An arginine on a largely helical face of the target, a cytochrome c5 family protein from Verrucomicrobiales, marks the site for this antibody Fv. The Fv's heavy and light chains are called HC and LC here, and each is numbered sequentially, without an antibody numbering scheme. All structures are computed, and every outcome comes from a prediction rather than an assay.

Target (possibly one domain of the protein): MKFTFVVCLTLVSCQPEKESEASSTSEEKSSPAHPWDWEPTDSALVKGKQIYLAECAGCHNEGEEGAPALTKSKEWTKRSEQGLTILYDHAINGFNGPDGEMPARGGTPSLTDEEVKIAVRFIVESAK

Starting design: VH: EVQLQQSGAELVRPGALVKLSCKASGFTFTDYSMHWVKQRPEQGLELIGWINPGTGNTIYDPKFQDKASITADTSSNTAYLQLSSLTSEDTAVYYCARNYGLSLGYWGQGTTLTVSS VL: DIKMTQSPSSMSASLGESVTITCKASRDVIKDLSWYQQKPWKSPKTLIYYSNKLFDGVPSRFSGSGSGQDYSLTISSLESDDTATYYCLQTFYEPYTFGSGTKLELK

Predicted structure:
């Protein structure tokens, strides 16, 4: 059974230490090794990245506890182009899906609707 | 093909209640938000509110909080707008729209509501 | 509520000209702004989303730009079919709010 506990809890229990590896050694573009390493230039997305890394990354970087992984770029891109209002509703109010529960606001009730929206926007843009 | 088919024109008396419908086809109904927009004669567009049919969650413009009730029936792929305590100020065309991203990408044909004594 | 100030309220222009319609939000809406075209007795049609992205099937003579609080719609090479009322919509803050509209008439 999937847990409904906060992202902070899953952050600690899901991936307390990263087994990250240097994957890029040769490329024509300086693409980030992972979506969560992307450095946006838009100020809202910079803030969204900060919120994502603090509150969402533990489950979403690599898909812990049934959470969709940030690396599933085609899935995120398709959903955002069609159902972005739905993604916002699920992130703000929580969602009970077939693979588990996503807690409202990633388990951090102090996040405003706007803060949650820009974190979701970071997810969507990083997957592109 | 995305289609939003709205119910027919309504002529009602003040104080009555009406329920307008918007039947969706051509997409997975629970994957998209459904929005209701009001346009009074010779006036602009106002968003009434919207629903996530998959969760039943609704958001309203506070101006319509006591006037409108938005619901969805996933078995018939139909969204509804209920308007209560009708006055002449409710005379308008009402549109349903499905999102595309954060825009209102697809629109129904509109339902004319006339409130007349 | 976020106020959307749309300018001008009406305008006339000649075939083949370019026109620009502006929309100013009372707060930063972070490019969550879309543009719609509405002809008399017709439903609105979506032209632009996310400030500058062209909706499917819309001619490329329509373009959008802007960020922060200031957005614009440009219609180049005007055609008679472009006679309509144009609206912006911000979708970052709830409730979503439309601009008051710009009526465009061809001379």

That arginine, target Arg121, starts in a salt bridge with LC Asp32. The LC also reaches target Ala44, Glu114, Lys117 and Ile118, while the HC covers the stretch from target Glu81 to Asp89. Each variant is compared with the parent, meaning the best design so far, which changes only where stated.

With tyrosine in place of LC Phe92 and histidine in place of LC Tyr93, the binder is predicted to grip the target less tightly. In CDR-L3, LC Tyr92 keeps the backbone hydrogen bond to target Lys117 but no longer rests against that residue. LC His93 trades packing on target Glu114 for a hydrogen bond. Close packing may matter more here than an added polar contact.

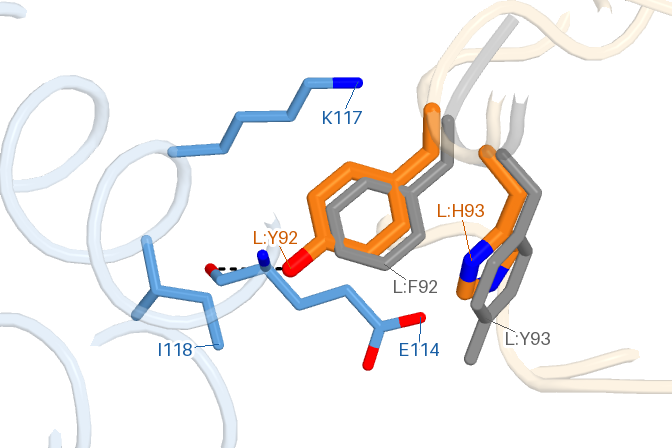
Tyrosine in place of LC Phe92 and histidine in place of LC Tyr93 beside target Glu114, Lys117 and Ile118, with old side chains gray, new ones orange and target residues blue. In every panel, a dashed line is a polar contact in that particular model; only those that persist from model to model count as bonds in the text.

Isoleucine in place of HC Leu102, with glutamate in place of LC Asp32, appears to boost predicted binding. HC Ile102 in CDR-H3 touches target Leu84, Thr85 and Tyr88, as leucine did. LC Glu32 in CDR-L1, a methylene longer than aspartate, keeps the Arg121 salt bridge and also packs against and hydrogen bonds to target Tyr88. That reach is a plausible reason for the gain, though the HC also rearranges its hydrogen bonds around target Thr85. This variant becomes the parent.

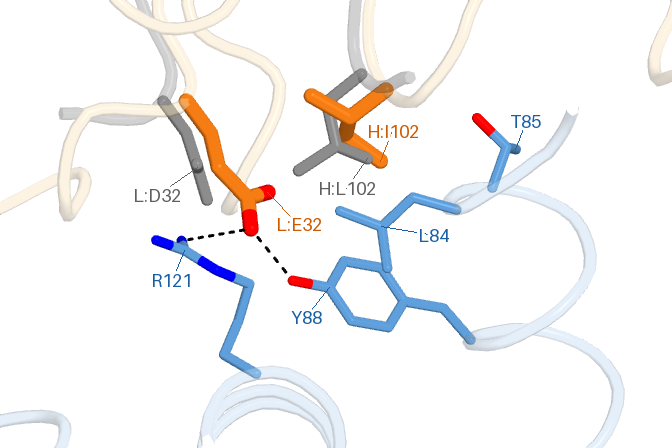
Isoleucine in place of HC Leu102 and glutamate in place of LC Asp32, with target Leu84, Thr85, Tyr88 and Arg121.

The variant with tyrosine in place of HC Asn52 and tryptophan in place of LC Ile30 looks like a large step backward in modelled binding. In the parent, HC Asn52 in CDR-H2 hydrogen bonds to target Asp89, and LC Ile30 in CDR-L1 lies against target Arg121. Either ring may be too bulky, but the variant cannot be placed reliably on the target, so its contacts offer no explanation.

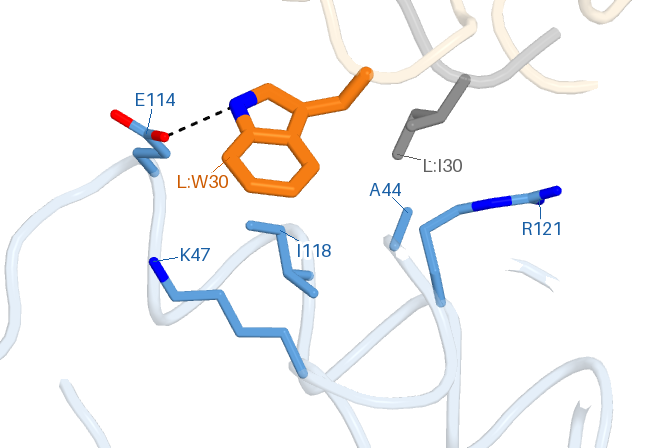
Tryptophan in place of LC Ile30, with target Ala44, Ile118 and Arg121.

Given tyrosine in place of HC Asn99 and isoleucine in place of LC Thr91, the binder is expected to hold the target far less tightly. HC Tyr99 in CDR-H3 lies against target Gly83 and Thr85 but lacks asparagine's hydrogen bond to the target Gln82 backbone. Nearby, HC Gly101 loses its bonds to target Leu84 and Thr85. LC position 91 has no stable target contact either way, so any effect it has is probably indirect.

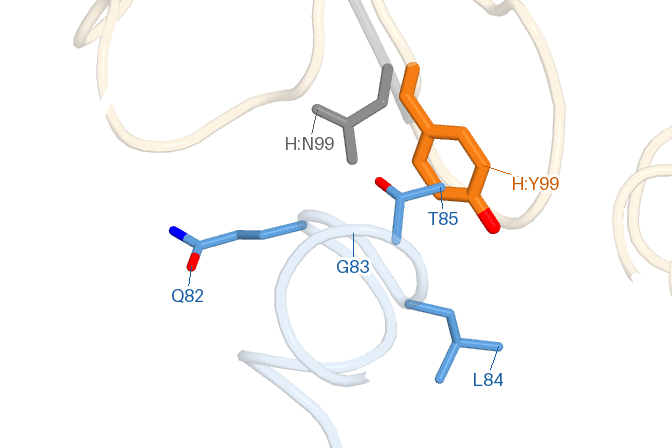
Tyrosine in place of HC Asn99, with target Gln82, Gly83, Leu84 and Thr85.

Arginine in place of HC Asn99, with aspartate in place of LC Tyr93, appears to compromise computed binding severely. No trustworthy arrangement of the complex emerges. Judging from the parent, aspartate would put a negative charge where a ring leans on target Glu114, and arginine would bring a long cation up against the target backbone near Gln82. Either could be unfavorable.

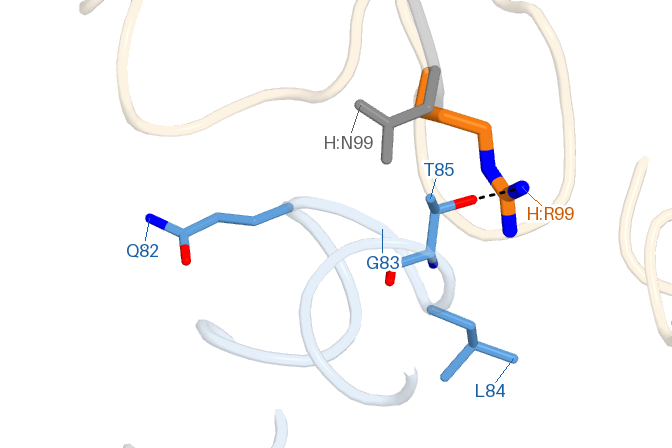
Arginine in place of HC Asn99, with target Gln82, Gly83, Leu84 and Thr85.

Phenylalanine in place of HC Ile102 and tryptophan in place of LC Tyr50 together look like a setback for predicted affinity. HC Phe102 gives up target Thr85 and reaches Arg121, while LC Trp50 in CDR-L2 moves from target Arg121 to Leu84. HC Gly101 loses its backbone bonds to target Leu84 and Thr85. With both enlarged side chains meeting the same leucine, crowding is a possible cause.

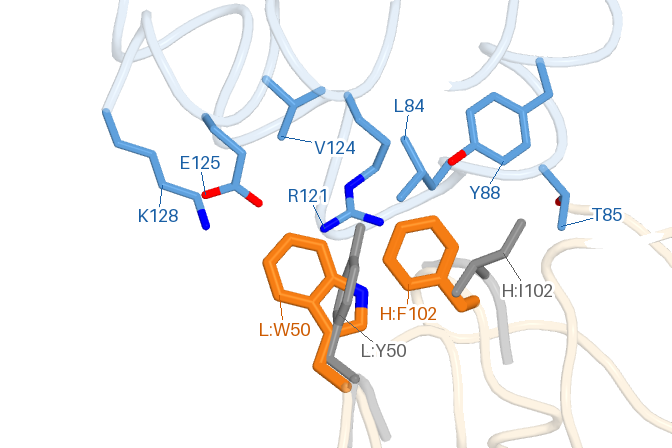
Phenylalanine in place of HC Ile102 and tryptophan in place of LC Tyr50, with target Leu84, Thr85, Tyr88 and Arg121.

The form with glutamate in place of HC Asn99 and leucine in place of LC Ile30 is predicted to grip the target more tightly. HC Glu99 exchanges the bond to target Gln82 for hydrogen bonds to both the backbone and side chain of Thr85. A carboxylate suits such a spot, since it can accept from amide and hydroxyl groups alike. LC Leu30 shifts its packing from target Arg121 to Ala44, and HC Asn52 gains a bond to target His90. Both substitutions pass into the new parent, their shares of the gain unresolved.

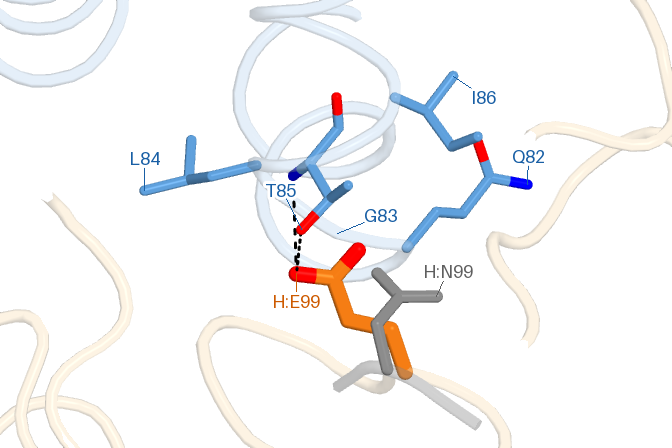
Glutamate in place of HC Asn99, with target Gln82, Gly83, Thr85 and Ile86.

Tryptophan in place of HC Tyr32, with tyrosine in place of HC Ser33, appears to weaken modelled binding sharply. In CDR-H1, HC Trp32 only grazes target Gln82, where tyrosine sat snugly. HC Tyr33 leaves target Ile86 and hydrogen bonds to Asp89, while HC Trp50 loses target Asp89 and HC Asn52 loses target Ile86 and His90. The added bulk may be displacing CDR-H2 from its partners.

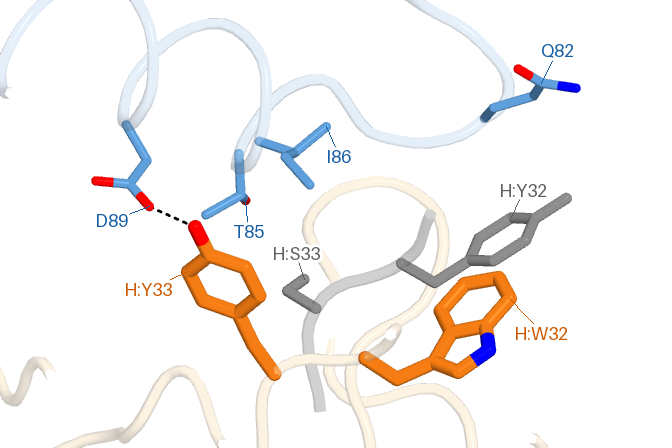
Tryptophan in place of HC Tyr32 and tyrosine in place of HC Ser33, with target Gln82, Thr85, Ile86 and Asp89.

The variant carrying serine in place of HC Asn57 and alanine in place of LC Leu30 looks like a major step backward in the prediction. HC Ser57 in CDR-H2 loses the hydrogen bond to target Asp89 and hardly reaches it, and HC Thr55 lets go of it too. LC Ala30 keeps its backbone bond to target Arg121 but loses Ala44. Both side chains may simply be too short.

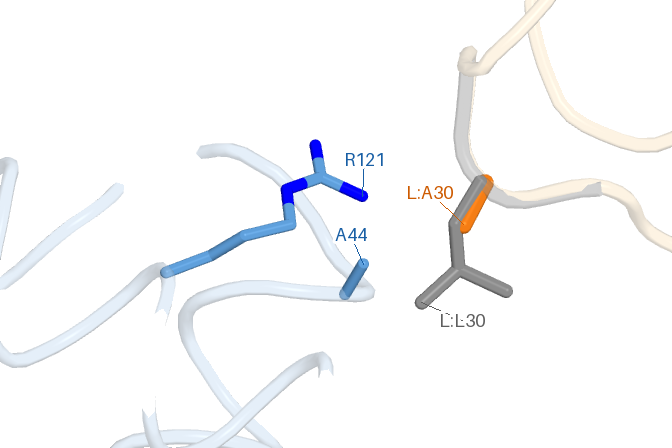
Alanine in place of LC Leu30, with target Ala44 and Arg121 and the old binder laid onto the new pose.

With tyrosine in place of HC Glu99 and serine in place of LC Tyr50, the binder is expected to grip the target about as tightly. HC Tyr99 packs against target Thr85 without glutamate's hydrogen bonds, and LC Ser50 drops the bonds to target Arg121 and Glu125. New contacts with target Thr85 from HC Ser33 and LC Tyr96 may compensate. Since tyrosine at HC 99 is tolerated here, its earlier poor showing may reflect the accompanying LC Ile91 or the different parent. The parent stays.

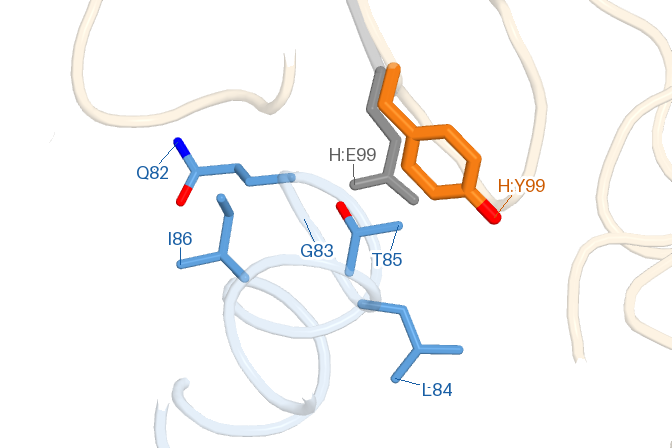
Tyrosine in place of HC Glu99, with target Gly83, Thr85 and Ile86.

Glutamate in place of LC Asp28, with glycine in place of LC Leu30, appears to cut predicted binding steeply. LC Glu28 escapes a like-charge approach to target Asp42 and hydrogen bonds to Ser43, which seems helpful in itself. However, LC Gly30 loses both target Ala44 and the backbone bond to Arg121. Glycine offers nothing to pack with and may also loosen CDR-L1.

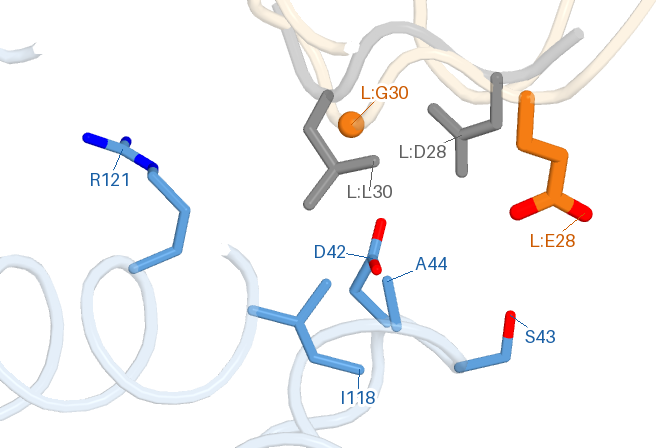
Glutamate in place of LC Asp28 and glycine in place of LC Leu30, with target Asp42, Ser43, Ala44 and Arg121.

Alanine in place of HC Ser33 and lysine in place of HC Gly101 together look like an improvement in computed affinity. HC Ala33 stays against target Thr85 but leaves Ile86. HC Lys101 keeps the backbone bond to target Glu81 and loses the one to Leu84, whose backbone now bonds to HC Glu99. A positive charge near target Glu81 could help, but no salt bridge appears, and the contacts do not clearly explain the gain. This variant takes over as parent.

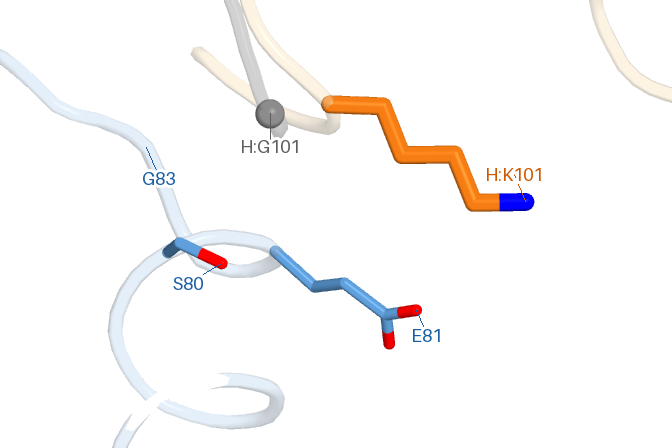
Lysine in place of HC Gly101, with target Ser80, Glu81 and Gly83.

The form with leucine in place of HC Asn57 and alanine in place of LC Thr91 has a weaker predicted grip on the target. HC Leu57 still lies against target Asp89 but cannot hydrogen bond to it, and a hydrocarbon is probably a poor neighbor for that carboxylate. LC Ala91 loses a faint touch on target Tyr88, and the adjacent LC Phe92 comes away from target Ile118.

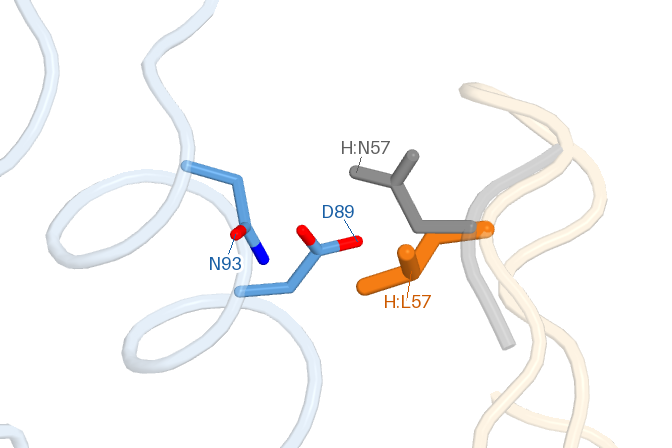
Leucine in place of HC Asn57, with target Asp89 and Asn93.

Phenylalanine in place of HC Tyr100, with glycine in place of LC Phe92, appears to undermine modelled binding badly. HC Phe100 rests on target Glu81 just as tyrosine did. LC Gly92, however, gives up a ring that spanned target Tyr88, Glu114, Lys117 and Ile118, and the salt bridge from LC Glu94 to target Lys117 also goes. The missing ring is the likelier cause.

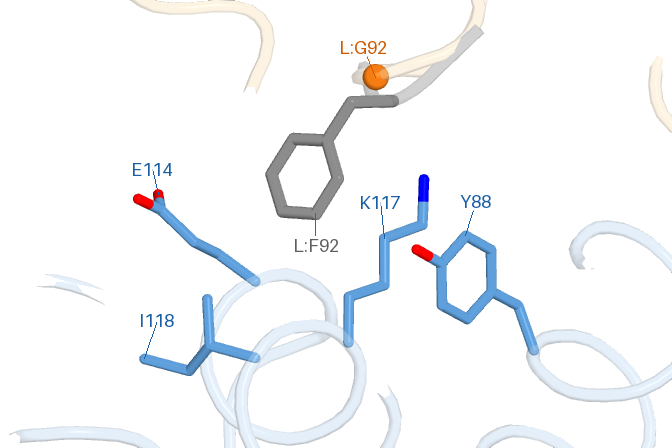
Glycine in place of LC Phe92, with target Tyr88, Glu114, Lys117 and Ile118.

The variant with tryptophan in place of LC Glu32 and glutamine in place of LC Tyr50 looks like a heavy loss in predicted affinity. The binder shifts on the target. LC Trp32 finds target Val124 and Glu125 but forfeits the Arg121 salt bridge and the Tyr88 hydrogen bond. LC Gln50 loses its bonds to target Arg121 and Glu125. Because serine was tolerated at LC 50, suspicion falls mainly on replacing the acid with a bulky ring.

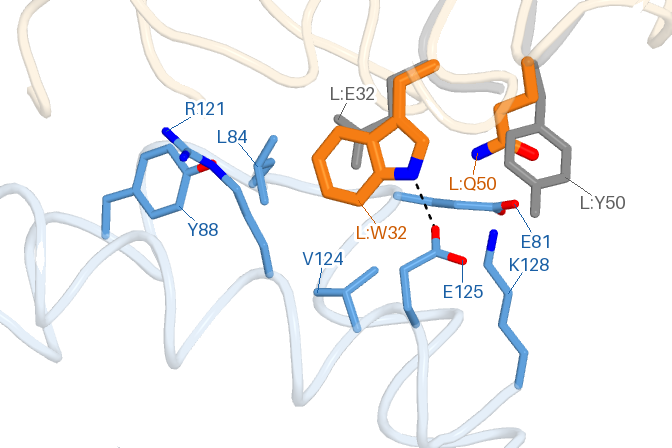
Tryptophan in place of LC Glu32 and glutamine in place of LC Tyr50, with target Tyr88, Arg121, Val124 and Glu125 and the old binder laid onto the new pose.

With aspartate in place of HC Asn57 and valine in place of LC Leu30, the binder is predicted to hold the target about as tightly. LC Val30 preserves leucine's contacts with target Ala44 and Arg121. HC Asp57 still packs against target Asp89, but a like-charge pairing replaces the hydrogen bond. The contacts do not show why this costs so little, though keeping asparagine's shape and polarity may help. The parent stays.

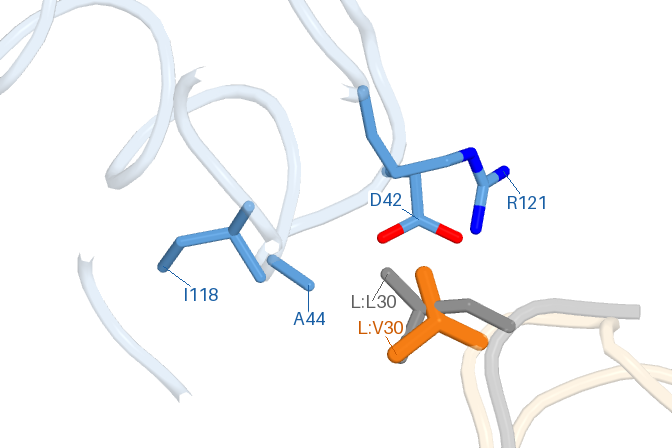
Valine in place of LC Leu30, with target Ala44, Ile118 and Arg121.

The best design overall carries HC Ala33, Glu99, Lys101 and Ile102 with LC Leu30 and Glu32. It is predicted to bind far better than the starting design, through a confidently modelled interface.

Final design: VH: EVQLQQSGAELVRPGALVKLSCKASGFTFTDYAMHWVKQRPEQGLELIGWINPGTGNTIYDPKFQDKASITADTSSNTAYLQLSSLTSEDTAVYYCAREYKISLGYWGQGTTLTVSS VL: DIKMTQSPSSMSASLGESVTITCKASRDVLKELSWYQQKPWKSPKTLIYYSNKLFDGVPSRFSGSGSGQDYSLTISSLESDDTATYYCLQTFYEPYTFGSGTKLELK

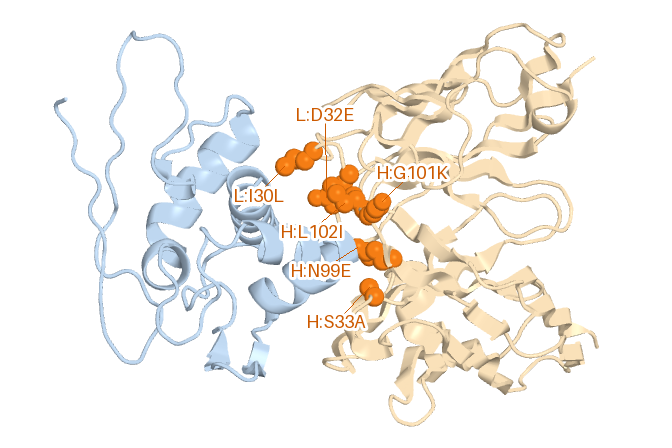
The whole final complex, with the target pale blue, the binder pale orange and side chains that differ from the start as orange spheres.

Because the substitutions all come in pairs, preferences at single positions are inferences. On the LC, the predictions favor glutamate at 32 to link target Arg121 and Tyr88, phenylalanine at 92 to cover target Lys117 and Ile118, and a branched aliphatic side chain at 30 against target Ala44. On the HC, they favor a small residue at 33 beside target Thr85, an aliphatic one at 102 against target Leu84, and compact polar residues at 52 and 57 around target Asp89. Glutamate at HC 99 suits the target backbone at Leu84 and Thr85, although tyrosine can be tolerated, and lysine fits at HC 101.

The predictions argue against large rings at HC 33, 52 and 102 or LC 30 and 32, against shrinking LC 30 to alanine or glycine, and against stripping the ring from LC 92. They also counsel caution at LC 91, which scarcely meets the target yet is changed only in variants that fare worse.